# Substitutions in a nanobody against a pyridoxamine 5'-phosphate oxidase N-terminal domain-containing protein

Target sequence: MGIKLTKSDITFIKQLPIGRLATATEDCEPIVRPVWPVFDGVYVYIASDPDTPKLEQIESNPQVSIVFDDYDPNNWSNIKGVRIQGEAELLWNGEEYRYAHDLLKEKYPEYRTEEGGWKEGDLPIIKITPTFVNRWSSGSSWKK

Starting nanobody, numbered sequentially along the chain: EVQLVESGGGLVQAGGSLRLSCVASGISASLIGVAWYRQPPGNERDWVATIAFKTKLYADSVKGRFTVSRDNAKNTLYLQMNSLEPEDTATYYCWDIIRDIWGQGTLVTVSS

The predicted pose of the binder on its target:
């Protein structure tokens, strides 16, 4: 299950190499960091190093948010942002893992190198199922 | 080079069926997330259906009538359209979501 994103949302996210992923601790403390996400039109997939705090956070609280933005501080008439809220789960192996791994390698040349690559099972892949989308831009008029 | 080519459009009477094909080249269809869009005459493109991995999503207007599928051996994605209505008249496009590549479209005309 997931929420439908528009073609414009998908195109915007695809062009951006970096998203900002927010997770929460067990005590609901928010934590955010840059990540390398790929979006297949339905799910967002992110490779993560093992044993990082965000994995424990996701396991205890699967609700996450990721934001993508393209702000030009020299031209405020051309800014865009998309925030996706969703539920995260961890993939460690299997058919969906291998699918997501191949997508990540296609988007990020670094993941195809000996230094940046990995074997199935070495790293988890975070899968985000979108549940809510918010978007904004300035170009013509500010609308939700 | 990744390319998508749609086919299978044509004239069909209301209540009929058509199967559209989207043949991919330059990439395995197993790695394609595909959205089908349609553009009725004089209107904007509207989302119809999406298939990514094993997940299939449909617009409310086509649920129960249209089905997406993938045949990896033929490197082809399909849109099966049943119980067609005149309102389904449009040019249908497949779109590779990940690579941002569109086919050129195939026209479907549903007559009363």

All structures, and all verdicts on whether binding strengthens, weakens or holds, are computed rather than measured.

## Leu31 to Val, Thr55 to Glu, Arg99 to Met

Problem: Binder Leu31 grazes target Asp102 and Leu103. Binder Thr55 touches target Val42 and hydrogen-bonds to Tyr43, while binder Arg99 forms a salt bridge with target Glu106. What do these substitutions do?

Solution: Predicted affinity falls, so the starting design remains the parent sequence. No reliable pose emerges, but Met cannot keep the salt bridge, and Glu may suit this acidic surface poorly.

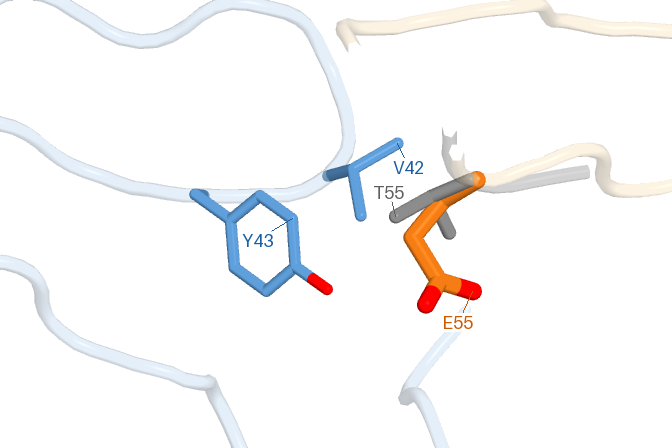
Thr55 to Glu, with the old side chain gray, the new one orange, and target Val42 and Tyr43 blue. Here and below, any dashes link polar atoms that lie close in one sampled model; the discussion ignores those that don't recur across predictions.

## Leu57 to Gly

Problem: Leu57, in the binder's CDR2 loop, rests against target Val42. What follows from removing its side chain?

Solution: The mutant is expected to be a far weaker binder and is discarded. Its placement is uncertain, but Gly presumably leaves the hydrophobic valine uncovered and loosens the backbone.

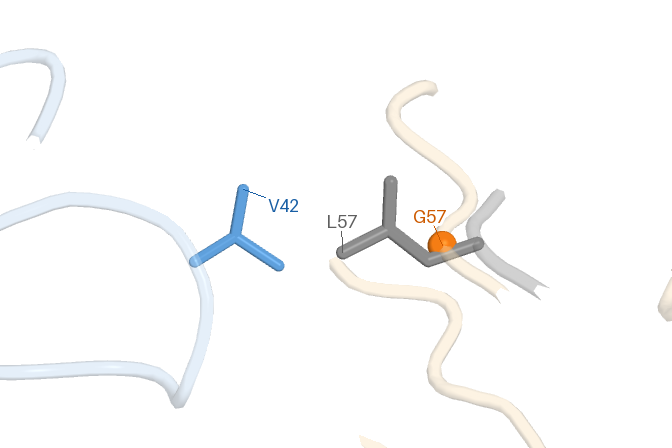
Leu57 to Gly beside target Val42.

## Ile32 to Leu

Problem: Ile32, in CDR1, makes no steady target contact. Does its isomer behave differently?

Solution: Predicted affinity rises, and this mutant becomes the parent sequence. Leu32 lies against Tyr99, Asp102 and Leu103 on a target helix. Branching farther from the backbone probably lets it fit that surface.

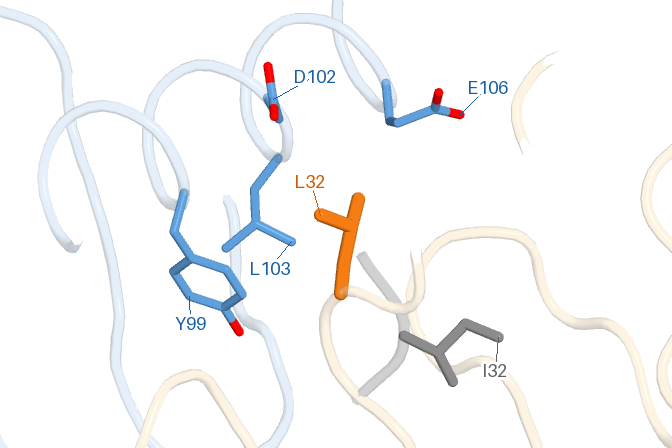
Ile32 to Leu with target Tyr99, Asp102, Leu103 and Glu106.

## Ser28 to Gly, Gly33 to Ser, Leu57 to Met

Problem: In the binder, Ser28 has no lasting contact, Gly33 brushes target Asp40 and Tyr99, and Leu57 meets target Val42. How does this mutant fare?

Solution: It is predicted to improve binding, and all three substitutions are kept. Ser33 nestles against target Asp40 and hydrogen-bonds to its backbone, while binder Ala52 loses that partner. Met57 touches target Lys4 and Val42; Gly28 stays free. The hydrogen bond is a plausible cause, though not isolated.

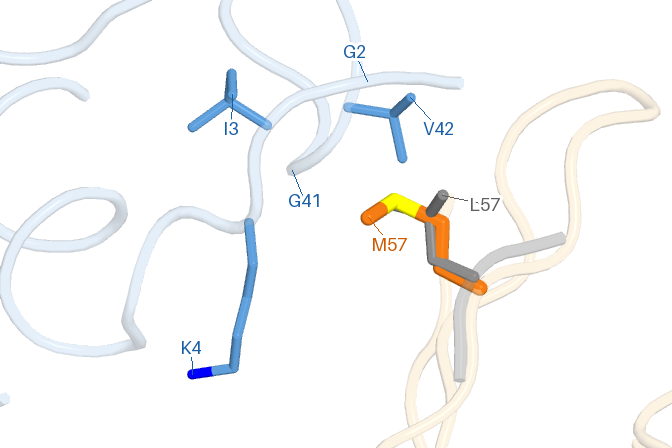
Leu57 to Met with target Gly2, Ile3, Lys4, Gly41 and Val42.

## Ala29 to Ser, Ser30 to Lys, Val34 to Leu

Problem: None of these CDR1 residues consistently touches the target. What does replacing them do?

Solution: Predicted affinity is higher, giving a new parent sequence. Lys30 forms a salt bridge with target Asp102, and binder Leu32 now reaches target Glu106. A positive charge beside the acidic helix likely helps, although Ser29 and Leu34, still without contacts, could shape the loop.

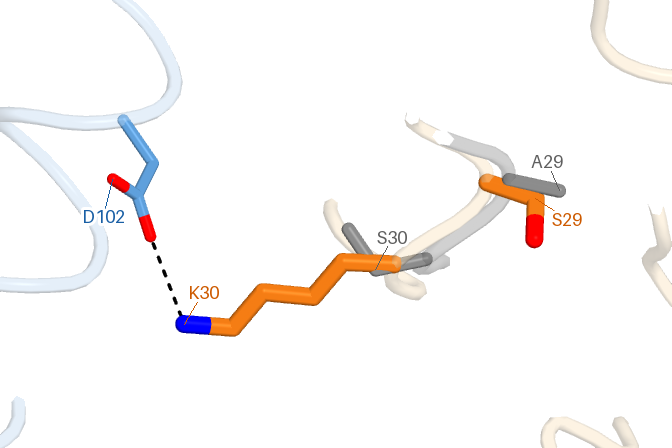
Ser30 to Lys and Ala29 to Ser with target Asp102.

## Leu32 to Met, Ser33 to Phe, Thr55 to Pro

Problem: Binder Leu32 contacts target Tyr99, Leu103 and Glu106. Binder Ser33 and Thr55 hydrogen-bond to target Asp40 and Tyr43, respectively. What happens when all three change?

Solution: Predicted affinity falls sharply, and the parent sequence stands. There is no dependable pose. Neither Phe nor Pro has a hydroxyl to preserve those bonds, and Phe may crowd the target loop.

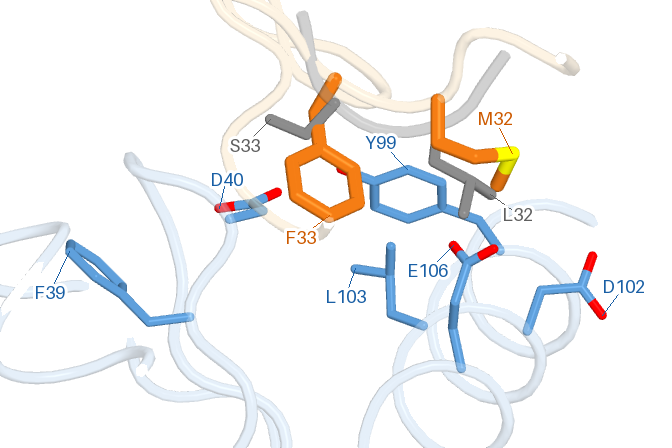
Leu32 to Met and Ser33 to Phe with target Phe39, Asp40, Tyr99, Asp102, Leu103 and Glu106.

## Ile97 to Tyr

Problem: Ile97, in CDR3, sits against target Ile10 and Asp40. How does an aromatic ring compare?

Solution: The mutant is far inferior by the score and is dropped. Tyr97 keeps the same partners, but neighboring binder Ile98 loses target Asp40, suggesting that the larger ring displaces CDR3.

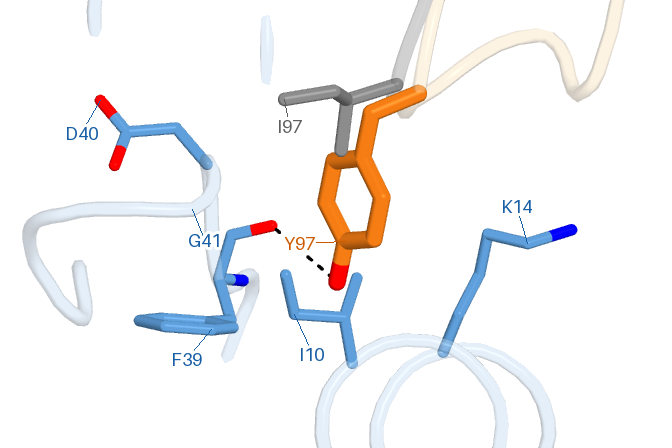
Ile97 to Tyr with target Ile10, Lys14, Phe39, Asp40 and Gly41.

## Met57 to Leu

Problem: Binder Met57 touches target Lys4 and Val42. What does restoring Leu do?

Solution: Predicted affinity is essentially unchanged, and Met stays. Leu57 contacts only target Val42, so reaching Lys4 seems dispensable. The earlier gain therefore probably came from binder Ser33, Gly28 or both.

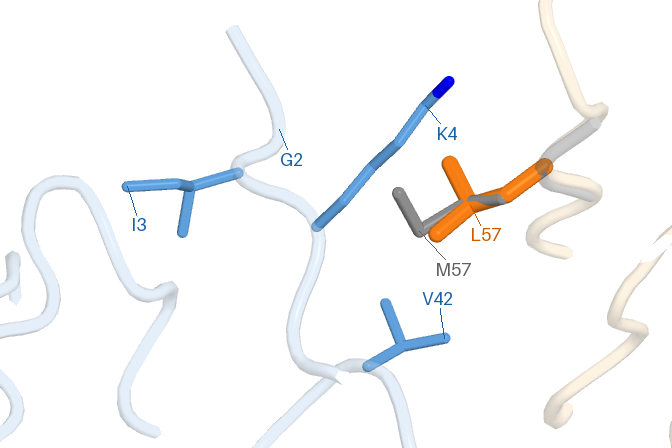
Met57 to Leu with target Gly2, Ile3, Lys4 and Val42.

## Thr50 to Asp, Phe53 to Tyr, Asp100 to Glu

Problem: Binder Thr50 skims target Val42, binder Phe53 lies on target Glu95, Glu96 and Tyr99, and binder Asp100 meets target Lys14. Which way does binding move?

Solution: These substitutions are predicted to impair binding greatly and are rejected. Yet Asp50 pairs with target Lys4, Tyr53 hydrogen-bonds to target Glu96 and Tyr99, and Glu100 bonds with target Thr11 and Lys14. Binder Leu32 loses target Glu106. The contacts hardly explain the result; stripping water from polar groups may cost more than the bonds repay.

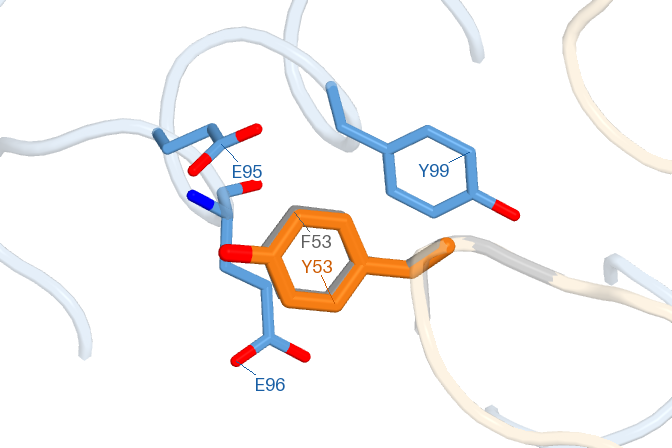
Phe53 to Tyr with target Glu95, Glu96 and Tyr99.

## Leu32 to Ile

Problem: Binder Leu32 spans target Tyr99, Leu103 and Glu106. How does Ile perform in the altered CDR1?

Solution: Predicted affinity is much lower, so Leu is retained. Ile32 touches target Tyr99 and Leu103 but misses Glu106. Since the isomers are equal in size, shape appears decisive.

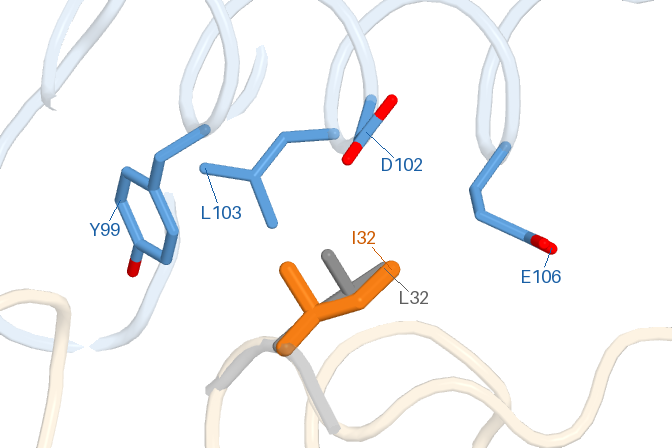
Leu32 to Ile with target Tyr99, Asp102, Leu103 and Glu106.

## Ser33 to Arg, Tyr58 to Glu, Ile98 to Asp

Problem: In the binder, Ser33 bonds to target Asp40, Tyr58 has no regular partner, and Ile98 contacts target Asp40, Leu103 and Glu106. What do charges here bring?

Solution: A far weaker binder is expected, and the parent sequence is kept. The pose changes. Arg33 forms salt bridges with target Asp40 and Glu96 and contacts Val42, Tyr43 and Tyr45, but approaches the target's like-charged Lys127. Asp98 only grazes target Tyr43. Putting an acid among acids, in place of hydrophobic packing, may undermine the original arrangement.

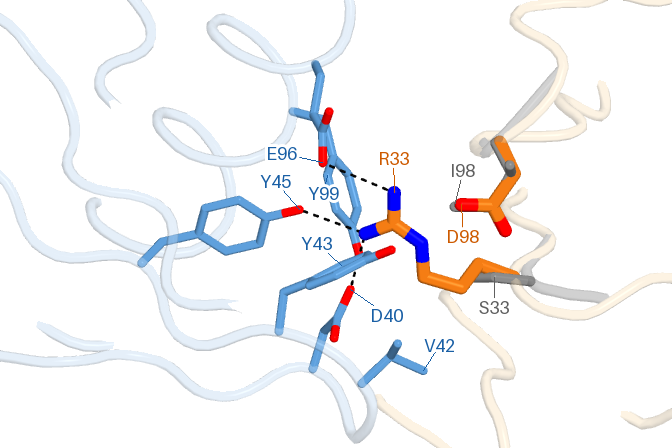
Ser33 to Arg and Ile98 to Asp, with the old binder overlaid on the new pose, beside target Asp40, Val42, Tyr43, Tyr45, Glu96 and Tyr99.

## Phe53 to Tyr, Thr55 to Tyr, Ile97 to Arg

Problem: Binder Phe53 rests on the acidic helix, Thr55 on target Met1, Val42 and Tyr43, and binder Ile97 on target Ile10 and Asp40. How do larger side chains fare?

Solution: Predicted affinity falls steeply, and none is kept. Without a trustworthy pose, crowding is only a guess, though it fits the earlier result with binder Tyr97.

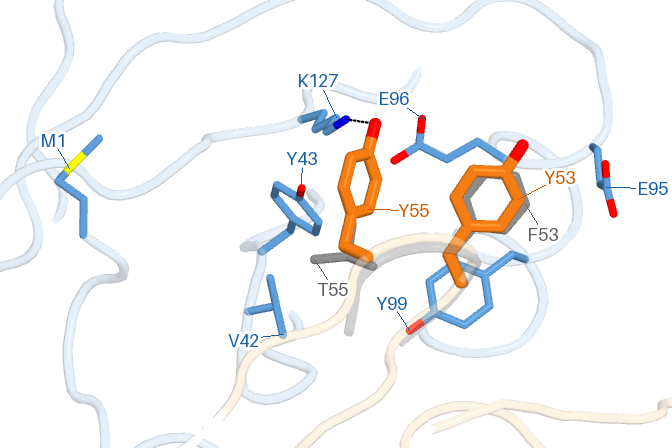
Phe53 to Tyr and Thr55 to Tyr with target Met1, Val42, Tyr43, Glu95, Glu96, Tyr99 and Lys127.

## Gly28 to Ser, Ser29 to Ala, Ser33 to Ala

Problem: In CDR1, Gly28 brushes target Glu106, Ser29 has no steady partner, and Ser33 bonds to the backbone of target Asp40. What is the combined effect?

Solution: The mutant is inferior by the score and is set aside. Ala33 still touches target Asp40 but lacks the hydrogen bond. That loss is the likeliest reason, although Ser28 and Ala29, both without stable contacts, might affect the loop.

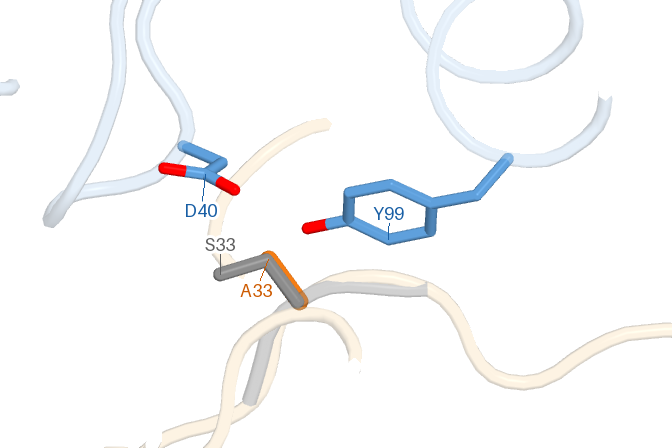
Ser33 to Ala with target Asp40 and Tyr99.

## Ser29 to Val, Leu32 to Ile, Ser33 to Ala

Problem: Binder Ser29 is free, Leu32 lies along the acidic helix, and Ser33 holds target Asp40. How does this combination compare?

Solution: Predicted affinity is far lower, leaving the parent sequence in place. Val29 and Ile32 make no lasting contact, and Ala33 meets target Asp40 without hydrogen bonding. CDR1 probably loosens its hold on both helix and loop.

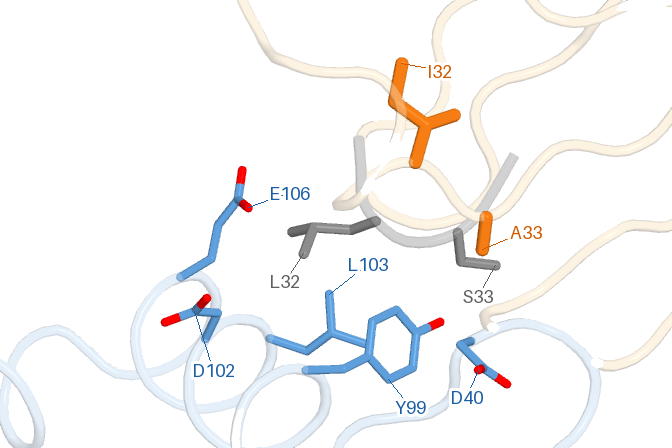
Leu32 to Ile and Ser33 to Ala with target Asp40, Tyr99, Asp102, Leu103 and Glu106.

## Phe53 to Leu, Ile97 to Gly, Arg99 to Val

Problem: Binder Phe53 covers the helix around target Tyr99, binder Ile97 meets target Ile10 and Asp40, and binder Arg99 pairs with target Glu106. How do smaller residues fare?

Solution: They are predicted to impair binding severely and are not adopted. The mutant cannot be placed reliably; lost packing and the missing salt bridge may both contribute.

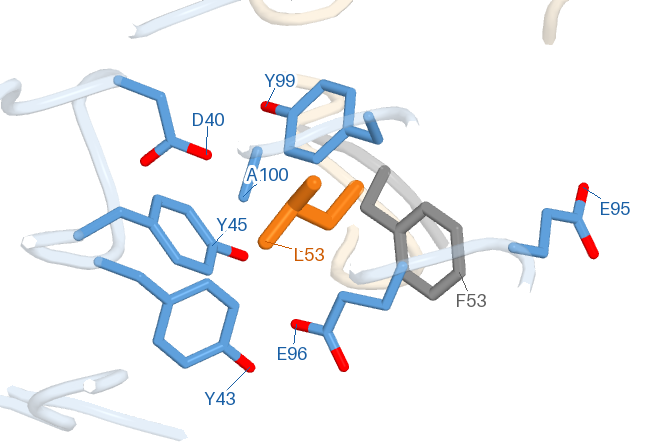
Phe53 to Leu, overlaid on the parent's pose, with target Asp40, Tyr43, Tyr45, Glu95, Glu96, Tyr99 and Ala100.

## Phe53 to Arg, Met57 to Phe, Ala59 to Leu

Problem: Binder Phe53 faces target Glu95, Glu96 and Tyr99. Binder Met57 touches target Lys4 and Val42, while binder Ala59 is free. What do the replacements do?

Solution: The mutant is expected to be a much weaker binder and is discarded. Arg53 forms salt bridges with the glutamates, Phe57 touches only target Val42, and Leu59 stays free. However, binder Leu32 loses target Tyr99 and binder Ile97 loses target Asp40, so charge pairing apparently cannot offset disturbed packing.

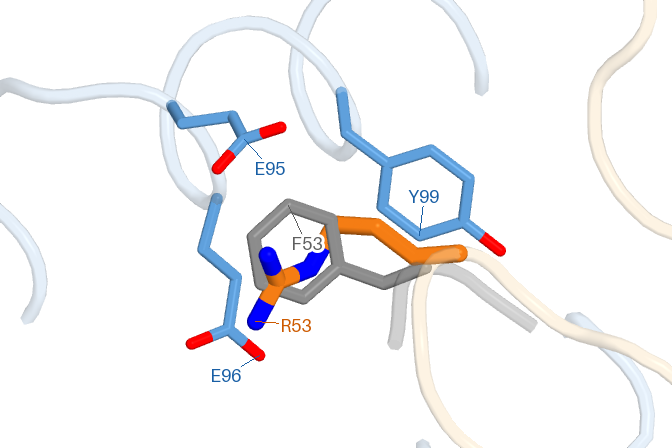
Phe53 to Arg with target Glu95, Glu96 and Tyr99.

## Lys56 to Trp

Problem: Lys56, in CDR2, has no persistent target contact. Does Trp make a difference?

Solution: Predicted affinity falls, so Lys remains. Trp56 also lacks a partner, and the contacts offer no explanation. Losing positive charge against an acidic target is one possibility.

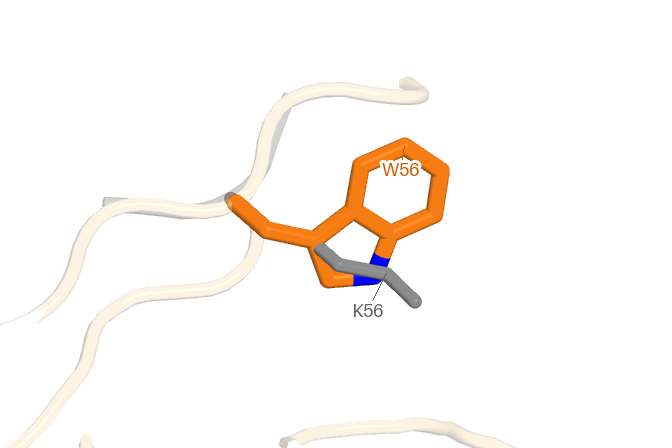
Lys56 to Trp, with no target residue near enough to draw.

## Thr50 to Arg, Phe53 to Leu, Lys54 to Arg

Problem: In CDR2, Thr50 grazes target Val42, Phe53 rests on the acidic helix, and Lys54 pairs with target Glu95. What results?

Solution: The mutant is far inferior by the score and is rejected. Its pose is unresolved. Arg50 might crowd the interface or repel target Lys4, and Leu53 lacks the broad aromatic face of Phe.

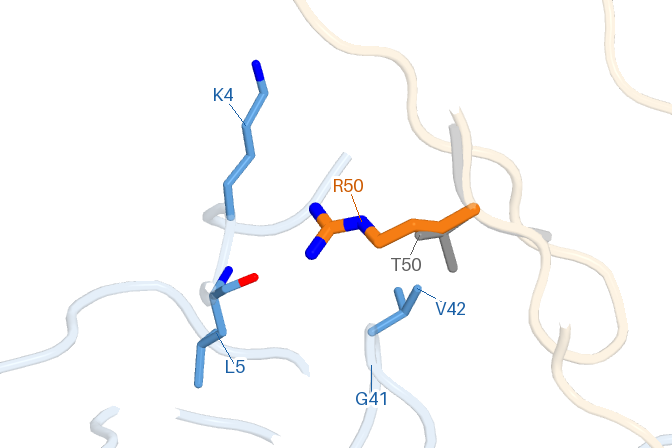
Thr50 to Arg, overlaid on the parent's pose, with target Lys4, Leu5, Gly41 and Val42.

## The design and what the predictions favor

The best design carries Ser28 to Gly, Ala29 to Ser, Ser30 to Lys, Ile32 to Leu, Gly33 to Ser, Val34 to Leu and Leu57 to Met. Its predicted affinity is far higher than the starting design's, and its interface is modelled confidently.

Final sequence: EVQLVESGGGLVQAGGSLRLSCVASGIGSKLLSLAWYRQPPGNERDWVATIAFKTKMYADSVKGRFTVSRDNAKNTLYLQMNSLEPEDTATYYCWDIIRDIWGQGTLVTVSS

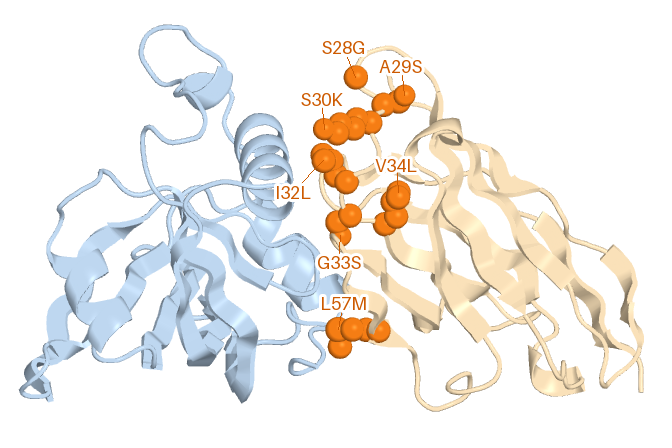
The final complex, with the target pale blue, the binder pale orange and substituted side chains as orange spheres.

Against the target's acidic helix, the predictions favor binder Leu32, Phe53 and Ile98 for packing, flanked by positive Lys30, Lys54 and Arg99. Along the target loop around Asp40 and the adjoining strand, they favor small hydroxyl residues at binder positions 33 and 55, Leu or Met at 57, and Ile at 97. The binder's Tyr37, Trp47, Trp95 and Trp102, never varied, cover target Lys4, Lys7 and Ile10.

Single substitutions argue against Ile at binder position 32, Trp at 56, Gly at 57 and Tyr at 97. Combined substitutions warn, less specifically, against bulk at 33, replacing Phe53, and adding salt bridges at the expense of a close fit.